User: What surface does this 86-residue minibinder cover on the damage-inducible protein DinB from Sphingobacteriaceae?

Target: MMKMSAYFIKLFGYDKATNLKLIELLKIAKECDEAIGLMAHLLVAQQIWLKRCKGENTVGGSLWPDWDIMEMEAIVLRNNTDWVNFLNTLNEQDFVKSVSYKNSRGTAFANRLEDVLAHVINHGTHHRAQIGQHLKLCGHNLPSTDYIFYIREQDA

Starting binder: SRELRRIFLRVANVARRVLADLDEFDRTYDALLGVYPASLAEPRPDPERLFRELEAVMDGAARRIMAESGDAPLRARLREQVRRAR

Predicted starting complex, target first:
Amino acid sequence: MMKMSAYFIKLFGYDKATNLKLIELLKIAKECDEAIGLMAHLLVAQQIWLKRCKGENTVGGSLWPDWDIMEMEAIVLRNNTDWVNFLNTLNEQDFVKSVSYKNSRGTAFANRLEDVLAHVINHGTHHRAQIGQHLKLCGHNLPSTDYIFYIREQDA
Amino acid sequence: SRELRRIFLRVANVARRVLADLDEFDRTYDALLGVYPASLAEPRPDPERLFRELEAVMDGAARRIMAESGDAPLRARLREQVRRAR
């Protein structure tokens, strides 16, 4: 039986690979700053959620950091490393425990860790779709980003 | 069209600058992206209609800010910045 941590590490591997694929296209895209900004937003949201999982204060900071596209590969790799390190600290019973946090307005929430993890993965997929819409409007063809295509490449 | 894109980007930029809450930003940006491609598909693009539809999305954000936090200064800033993006 696969451990929950191993399963989510696999999903974060997909997230990393797909973000890197889009970053390569964003490096050459013309007049597509909104797509670059959405990638930065995707990556900072990953950092915010990890801090929430660790019980750290996340109030403040930019939701649209002004990162250079040439810096984002390193940020993707660091985020993945940090998430994998966190996931490797977990026991199976931790996944049903609550993560407590506050949003920027001070409203309190509590969610099961497994739901937070699923949200982070789904949030990444959501914003990659938005990035794709902007890339199409900027005249670029999208690479394949479907999870099943990633899995097929891993099995080859 | 270049004019429709400029209108969309001006309003989207207000969302980036003004909305500090992660959930509100994501919800609002999704709605803006729902409006913009539909406007591009119209046989006769109408920049004034596009702006009104984007403004309605931002009004939704303004109403949620008031309902959830009562932050009248933020609502006022949001509305003023959208008006100036016209």

Reply: It covers a helical face rich in histidines, including the target's H41, H123, H126, H127 and H134, along with target loops carrying L63, W64, S104 and R105. Every structure and binding outcome here is a computed prediction, with nothing measured. Each trial is compared with the reference, the best design so far, beginning with the starting binder.

User: Does the binder with F25N and Y29R bind more tightly or more loosely than the reference?

Reply: More loosely, by prediction. In the binder's second helix, F25 rests against target H41 and W64, while Y29 touches target L38 and hydrogen-bonds to H134. The variant has no reliable pose. Losing aromatic packing is a likely cause, though the two swaps cannot be separated.

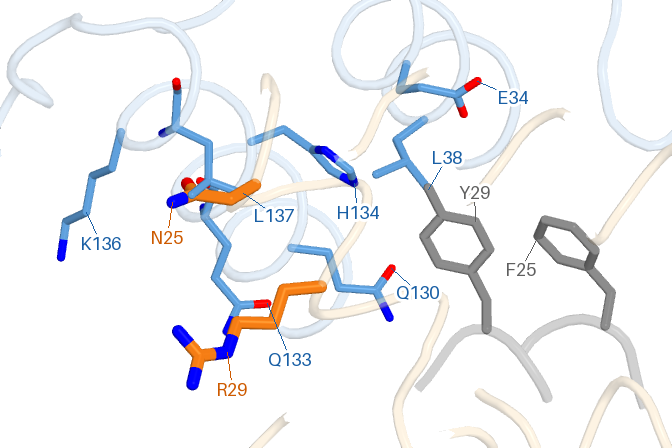
F25N and Y29R overlaid on the reference pose near target L38 and H134, with old side chains gray, new ones orange and target residues blue. Here and below, any dashes link polar atoms that lie close in one sampled model; some don't hold up in repeat predictions, and the text doesn't count them.

User: Judge L22Q: does binding drop?

Reply: Yes, predicted binding drops. Binder L22, in the second helix, nestles against target A45, W49 and L63. Glutamine's placement is uncertain, but its polar amide probably suits this greasy patch poorly.

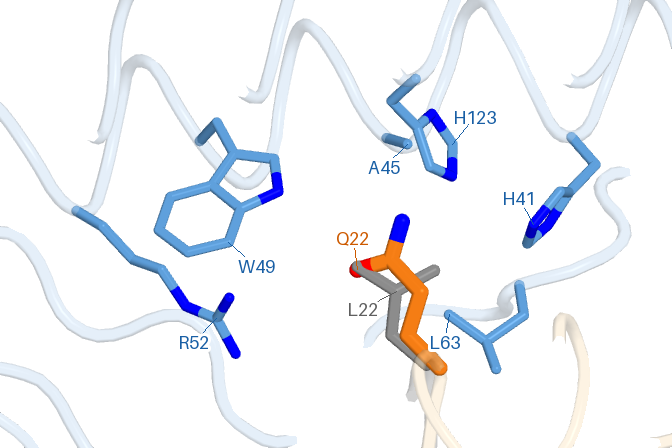
L22Q beside target A45, W49 and L63.

User: Say we introduce F8G and D26S. Gain, loss or no real change?

Reply: A predicted loss. Binder F8, in the first helix, leans on target H134, and binder D26, in the second, hydrogen-bonds to target H41, H123 and H127. No dependable pose emerges. Glycine removes the ring and serine gives up charge and reach, so either could be responsible.

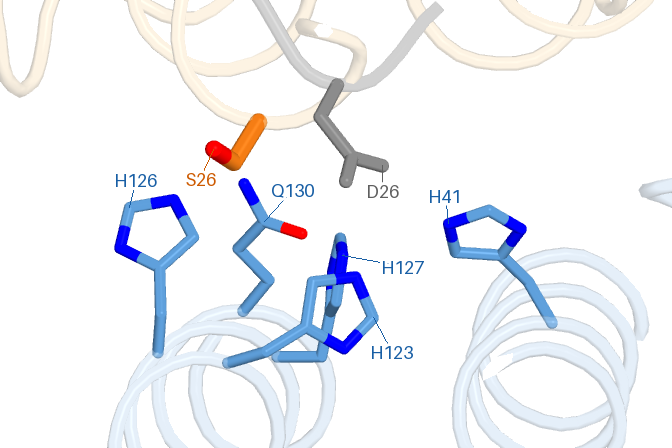
D26S among target H41, H123 and H127.

User: Tell me whether F8S with A20Y leaves binding better or worse.

Reply: Worse, as computed. Serine removes the binder ring that meets target H134, while tyrosine adds bulk in a binder loop where A20 only grazes target L63 and S104. Lost packing or crowding might explain it, but the variant cannot be placed with confidence.

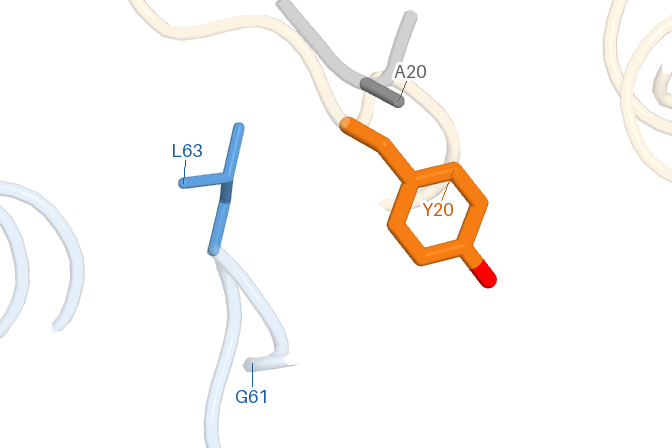
A20Y near target G61 and L63.

User: Does R16K bind more tightly or more loosely?

Reply: Far more tightly, by prediction, and it becomes the reference. Arginine in the binder's first helix lies against target W64. Lysine keeps that contact and adds a salt bridge to target E34, perhaps because its shorter chain positions the charge better. Binder D21, F25 and Y29 also gain packing against target N103, L63 and W64 respectively, while binder Y36 eases off target L137.

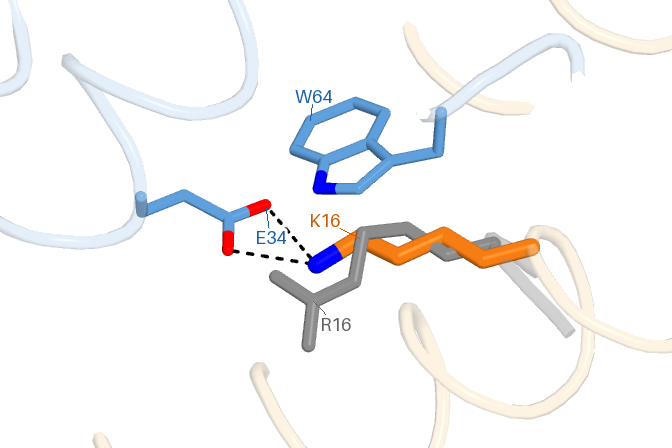
R16K with target E34 and W64.

User: Judge F25Y with Y29F: does binding drop?

Reply: Yes, modelled binding drops sharply. Binder F25 sits against target H41, L63 and W64, and binder Y29 now hydrogen-bonds to target E34 and H134. The new pose is unresolved, but the swaps add a hydroxyl at a packed site and remove one that has partners. Either may be costly, even with both rings kept.

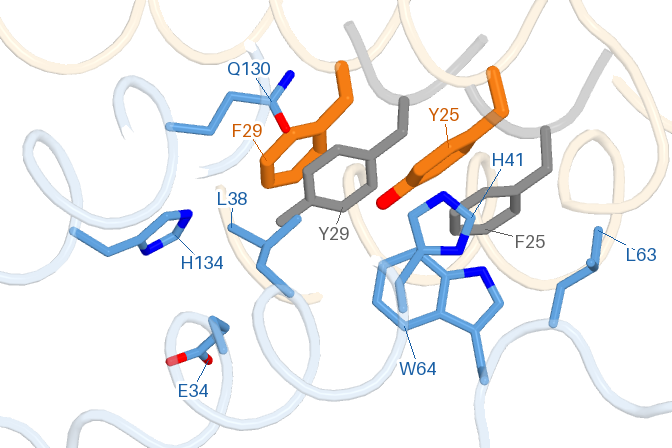
F25Y and Y29F amid target E34, H41, W64 and H134.

User: Say we make A20D and L33F. Gain, loss or no real change?

Reply: A predicted gain, and both swaps join the reference. Where alanine hardly reaches the target, binder D20 hydrogen-bonds to target S104 through backbone and side chain and forms a salt bridge with R105. In the second helix, F33 covers target Q130, Q133 and H134, as leucine does. Binder F8 and D30 gain packing, while D21 and E68 lose hydrogen bonds. The new charge pair and the broader ring could each help.

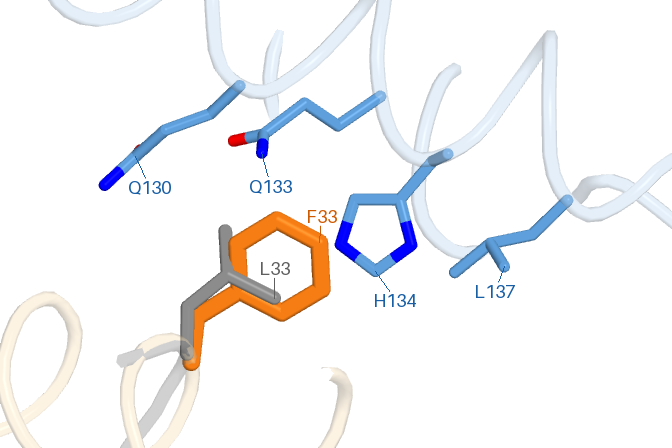
L33F against target Q130, Q133 and H134.

User: Does K16G leave binding better or worse?

Reply: Much worse, as modelled. Glycine's backbone hydrogen-bonds to target S62 and L63, but lysine's salt bridge to target E34 and packing on W64 vanish. Binder Y29 also loses target E34. Binder R5 picks up salt bridges to target E31 and E34, apparently without making up the difference.

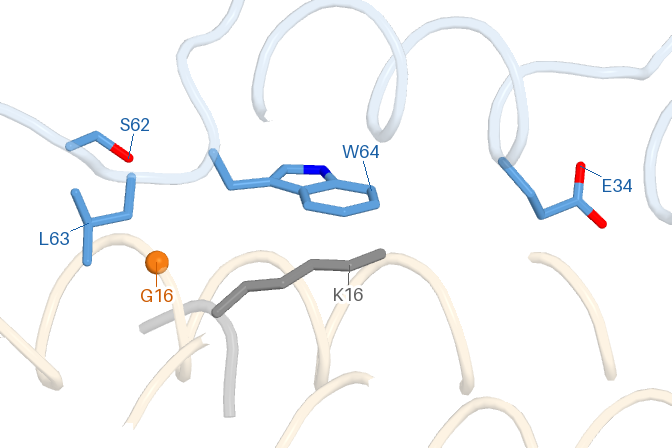
K16G with target E34, S62, L63 and W64.

User: With K16A and D20P, is binding tighter or looser?

Reply: It is expected to be far looser. Alanine still touches target W64 and proline rests on target S104, but the original salt bridges from both positions disappear, along with aspartate's hydrogen bonds. Binder R2 and R5 form new salt bridges, yet these seem to be poor substitutes.

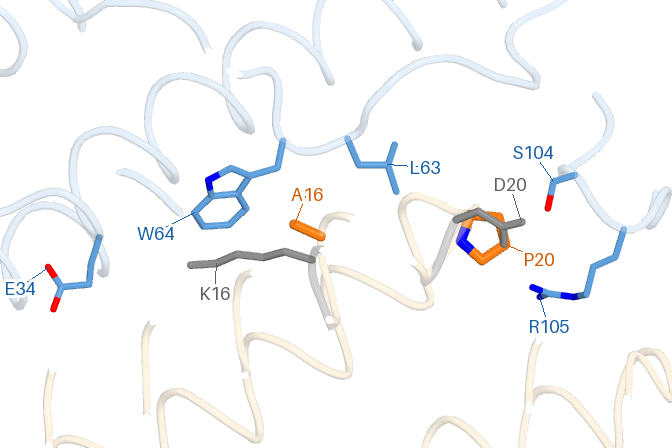
K16A and D20P near target E34, W64, S104 and R105.

User: Judge D26E with F33L: does binding drop?

Reply: Yes, computed binding falls steeply. Binder E26 keeps the hydrogen bonds to target H41, H123 and H127 and adds packing on H41. Binder L33 lacks phenylalanine's contact with target Q133, and binder L22 loses target A45. The longer acid may nudge the helix, but these modest changes do not fully explain so large a fall.

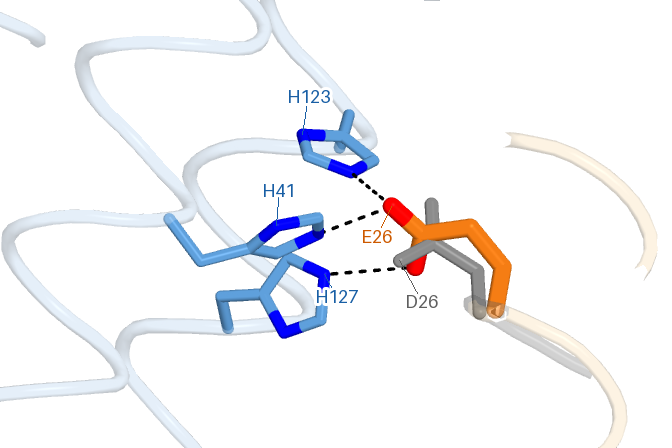
D26E among target H41, H123 and H127.

User: Say we put in D20H and F33R. Gain, loss or no real change?

Reply: A large predicted loss. Histidine removes the binder's negative charge facing target R105, and arginine puts a flexible, charged chain where a ring covers target Q130, Q133 and H134. Both are plausible liabilities, though there is no trustworthy pose to check.

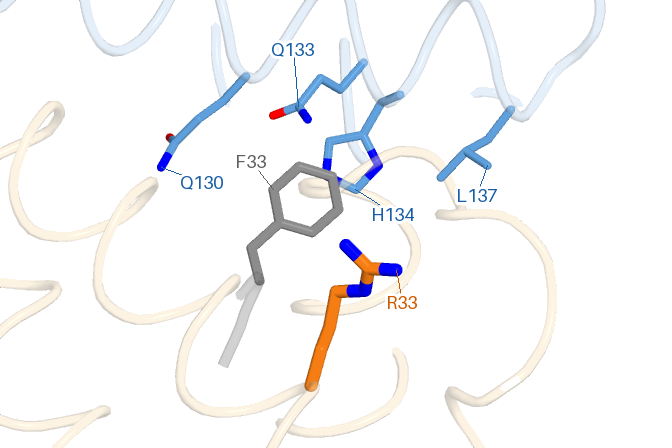
F33R overlaid on the reference pose by target Q130, Q133 and H134.

User: Tell me whether D21N leaves binding better or worse.

Reply: Far worse, by prediction. In the reference, the binder's loop residue D21 touches and hydrogen-bonds to target N103. The variant's geometry is uncertain. Asparagine is nearly the same size, which suggests that the charge or the pair of acceptor oxygens matters.

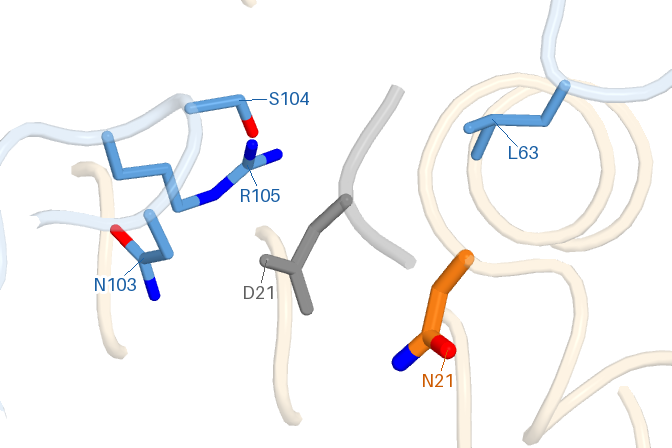
D21N overlaid on the reference pose near target N103, S104 and R105.

User: Does F33T bind more tightly or more loosely?

Reply: Much more loosely, as computed. Binder F33 spans target Q130, Q133 and H134, and the variant has no settled pose. Short, branched threonine probably cannot cover that surface, and it is also less comfortable in a helix.

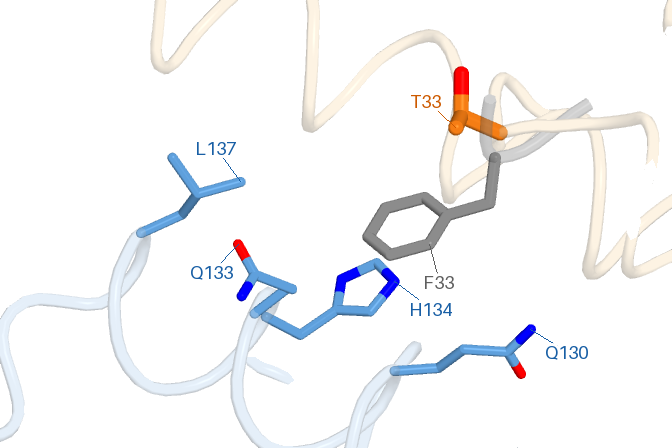
F33T beside target Q130, Q133 and H134.

User: Judge D30E: does binding drop?

Reply: Yes, predicted binding drops a long way. Binder D30, in the second helix, hydrogen-bonds to target H126 and Q130. Glutamate still touches H126 but loses both bonds, and among other shifts, binder F25 leaves target L63. With the charge unchanged, the extra length is the likely problem.

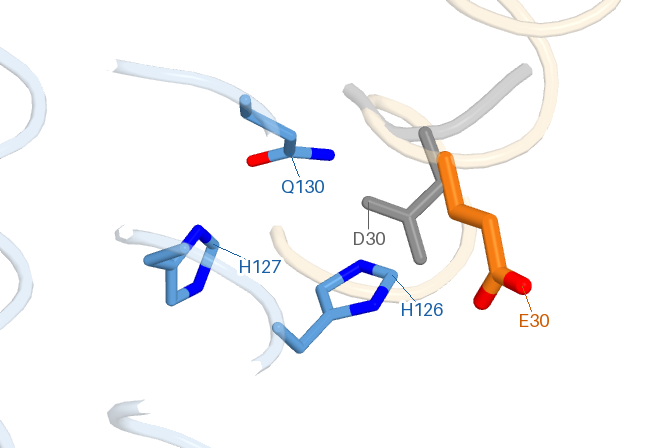
D30E with target H126, H127 and Q130.

User: Say we combine K16I and D30I. Gain, loss or no real change?

Reply: A heavy loss, as modelled. No reliable arrangement is predicted, but isoleucine can supply neither lysine's salt bridge to target E34 nor aspartate's hydrogen bonds to target H126 and Q130. Both absences probably contribute.

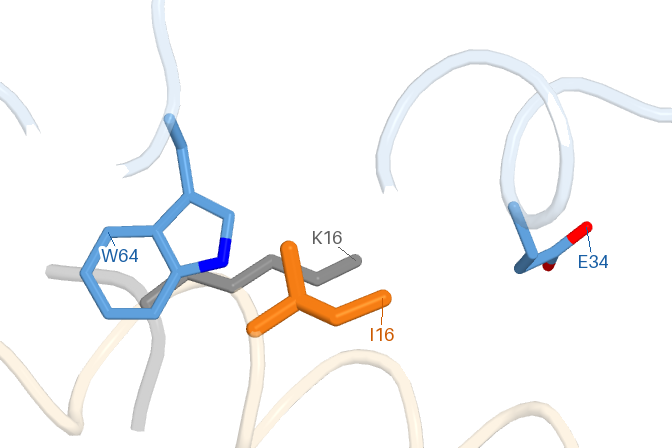
K16I near target E34 and W64.

User: Do L22K and Y36A leave binding better or worse?

Reply: Far worse, by prediction. Binder L22 fits against target A45, W49 and L63, whereas binder Y36, later in that helix, only brushes target L137. A charge on the hydrophobic patch is the likelier cause, consistent with L22Q, but the pose is uncertain and Y36A is not tested alone.

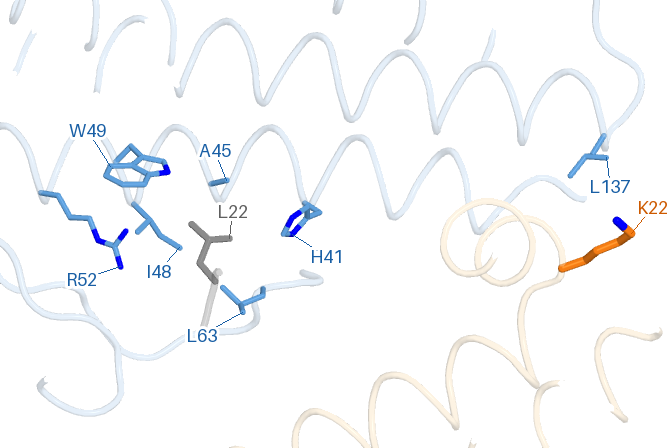
L22K overlaid on the reference pose by target A45, W49 and L63.

User: Does D26N bind more tightly or more loosely?

Reply: It is expected to bind far more loosely. Binder D26 hydrogen-bonds to target H41, H123 and H127. Asparagine removes the charge and replaces an acceptor with a donor, which may mismatch those histidines, although its own contacts cannot be assigned.

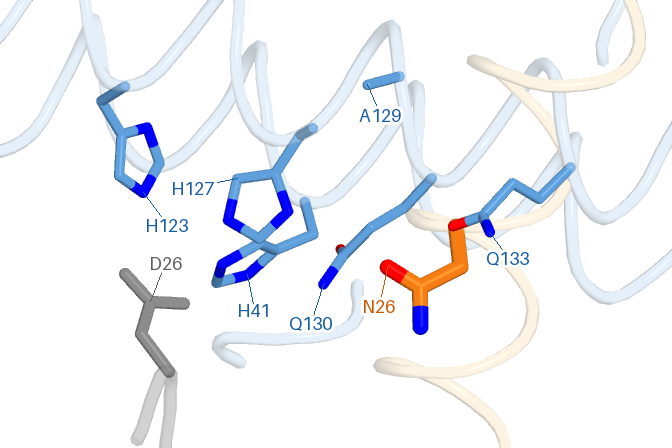
D26N overlaid on the reference pose among target H41, H123 and H127.

User: Judge P37L with R75V: does binding drop?

Reply: No, predicted binding climbs, and both swaps enter the reference. Neither original residue keeps steady contact with the target. Binder L37 just skims target Q133 and L137, and binder V75, in the fourth helix, makes no lasting contact. Elsewhere, binder E68 gains contacts with target N103 and R105, binder D21 trades a hydrogen bond to target N103 for one to S104, and binder F8 leaves target E34. Removing proline may steady the second helix, but the contacts do not clearly explain the gain or single out either swap.

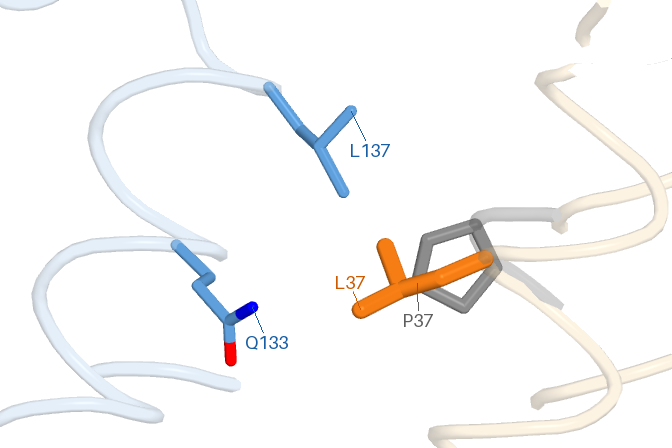
P37L near target Q133 and L137.

User: Which design ranks best overall?

Reply: The one carrying R16K, A20D, L33F, P37L and R75V. It is predicted to bind far better than the start, with a confidently modelled interface.

Its sequence: SRELRRIFLRVANVAKRVLDDLDEFDRTYDALFGVYLASLAEPRPDPERLFRELEAVMDGAARRIMAESGDAPLVARLREQVRRAR

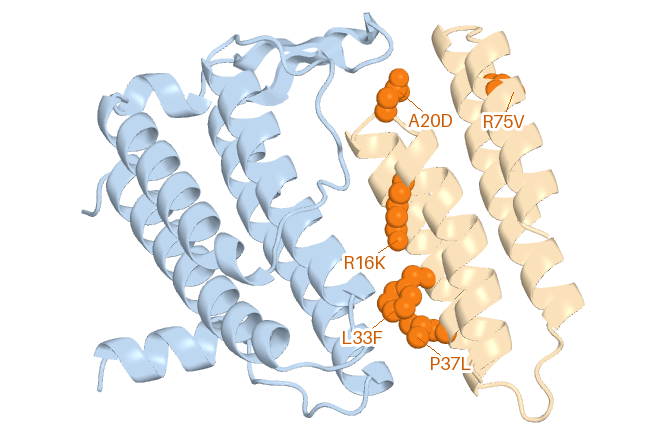
The whole final complex, with the target pale blue, the binder pale orange and side chains that differ from the start as orange spheres.

User: What does this target want from a binder?

Reply: The predictions favor a second helix that combines packing with short acids. Binder L22 supplies a hydrophobic chain for target A45, W49 and L63. Binder F25 and Y29 lay rings against target W64, with the tyrosine also bonding to target E34 and H134, and binder F33 covers target Q130, Q133 and H134. Aspartates at binder positions 26 and 30 meet the target's histidines.

Outside that helix, they favor lysine at binder 16 for target E34 and W64, and aspartates at binder 20 and 21 for the target loop from N103 to R105. Binder L37 and V75 are favored only as a pair, and the evidence for positions 20, 25 and 29 also comes from combined swaps.

The predictions argue against polar residues at binder 22, a small polar residue at 33, and stripping the side chain from 16. Even conservative swaps deserve caution: avoid neutralizing the aspartate at 21 or 26, or lengthening the one at 30.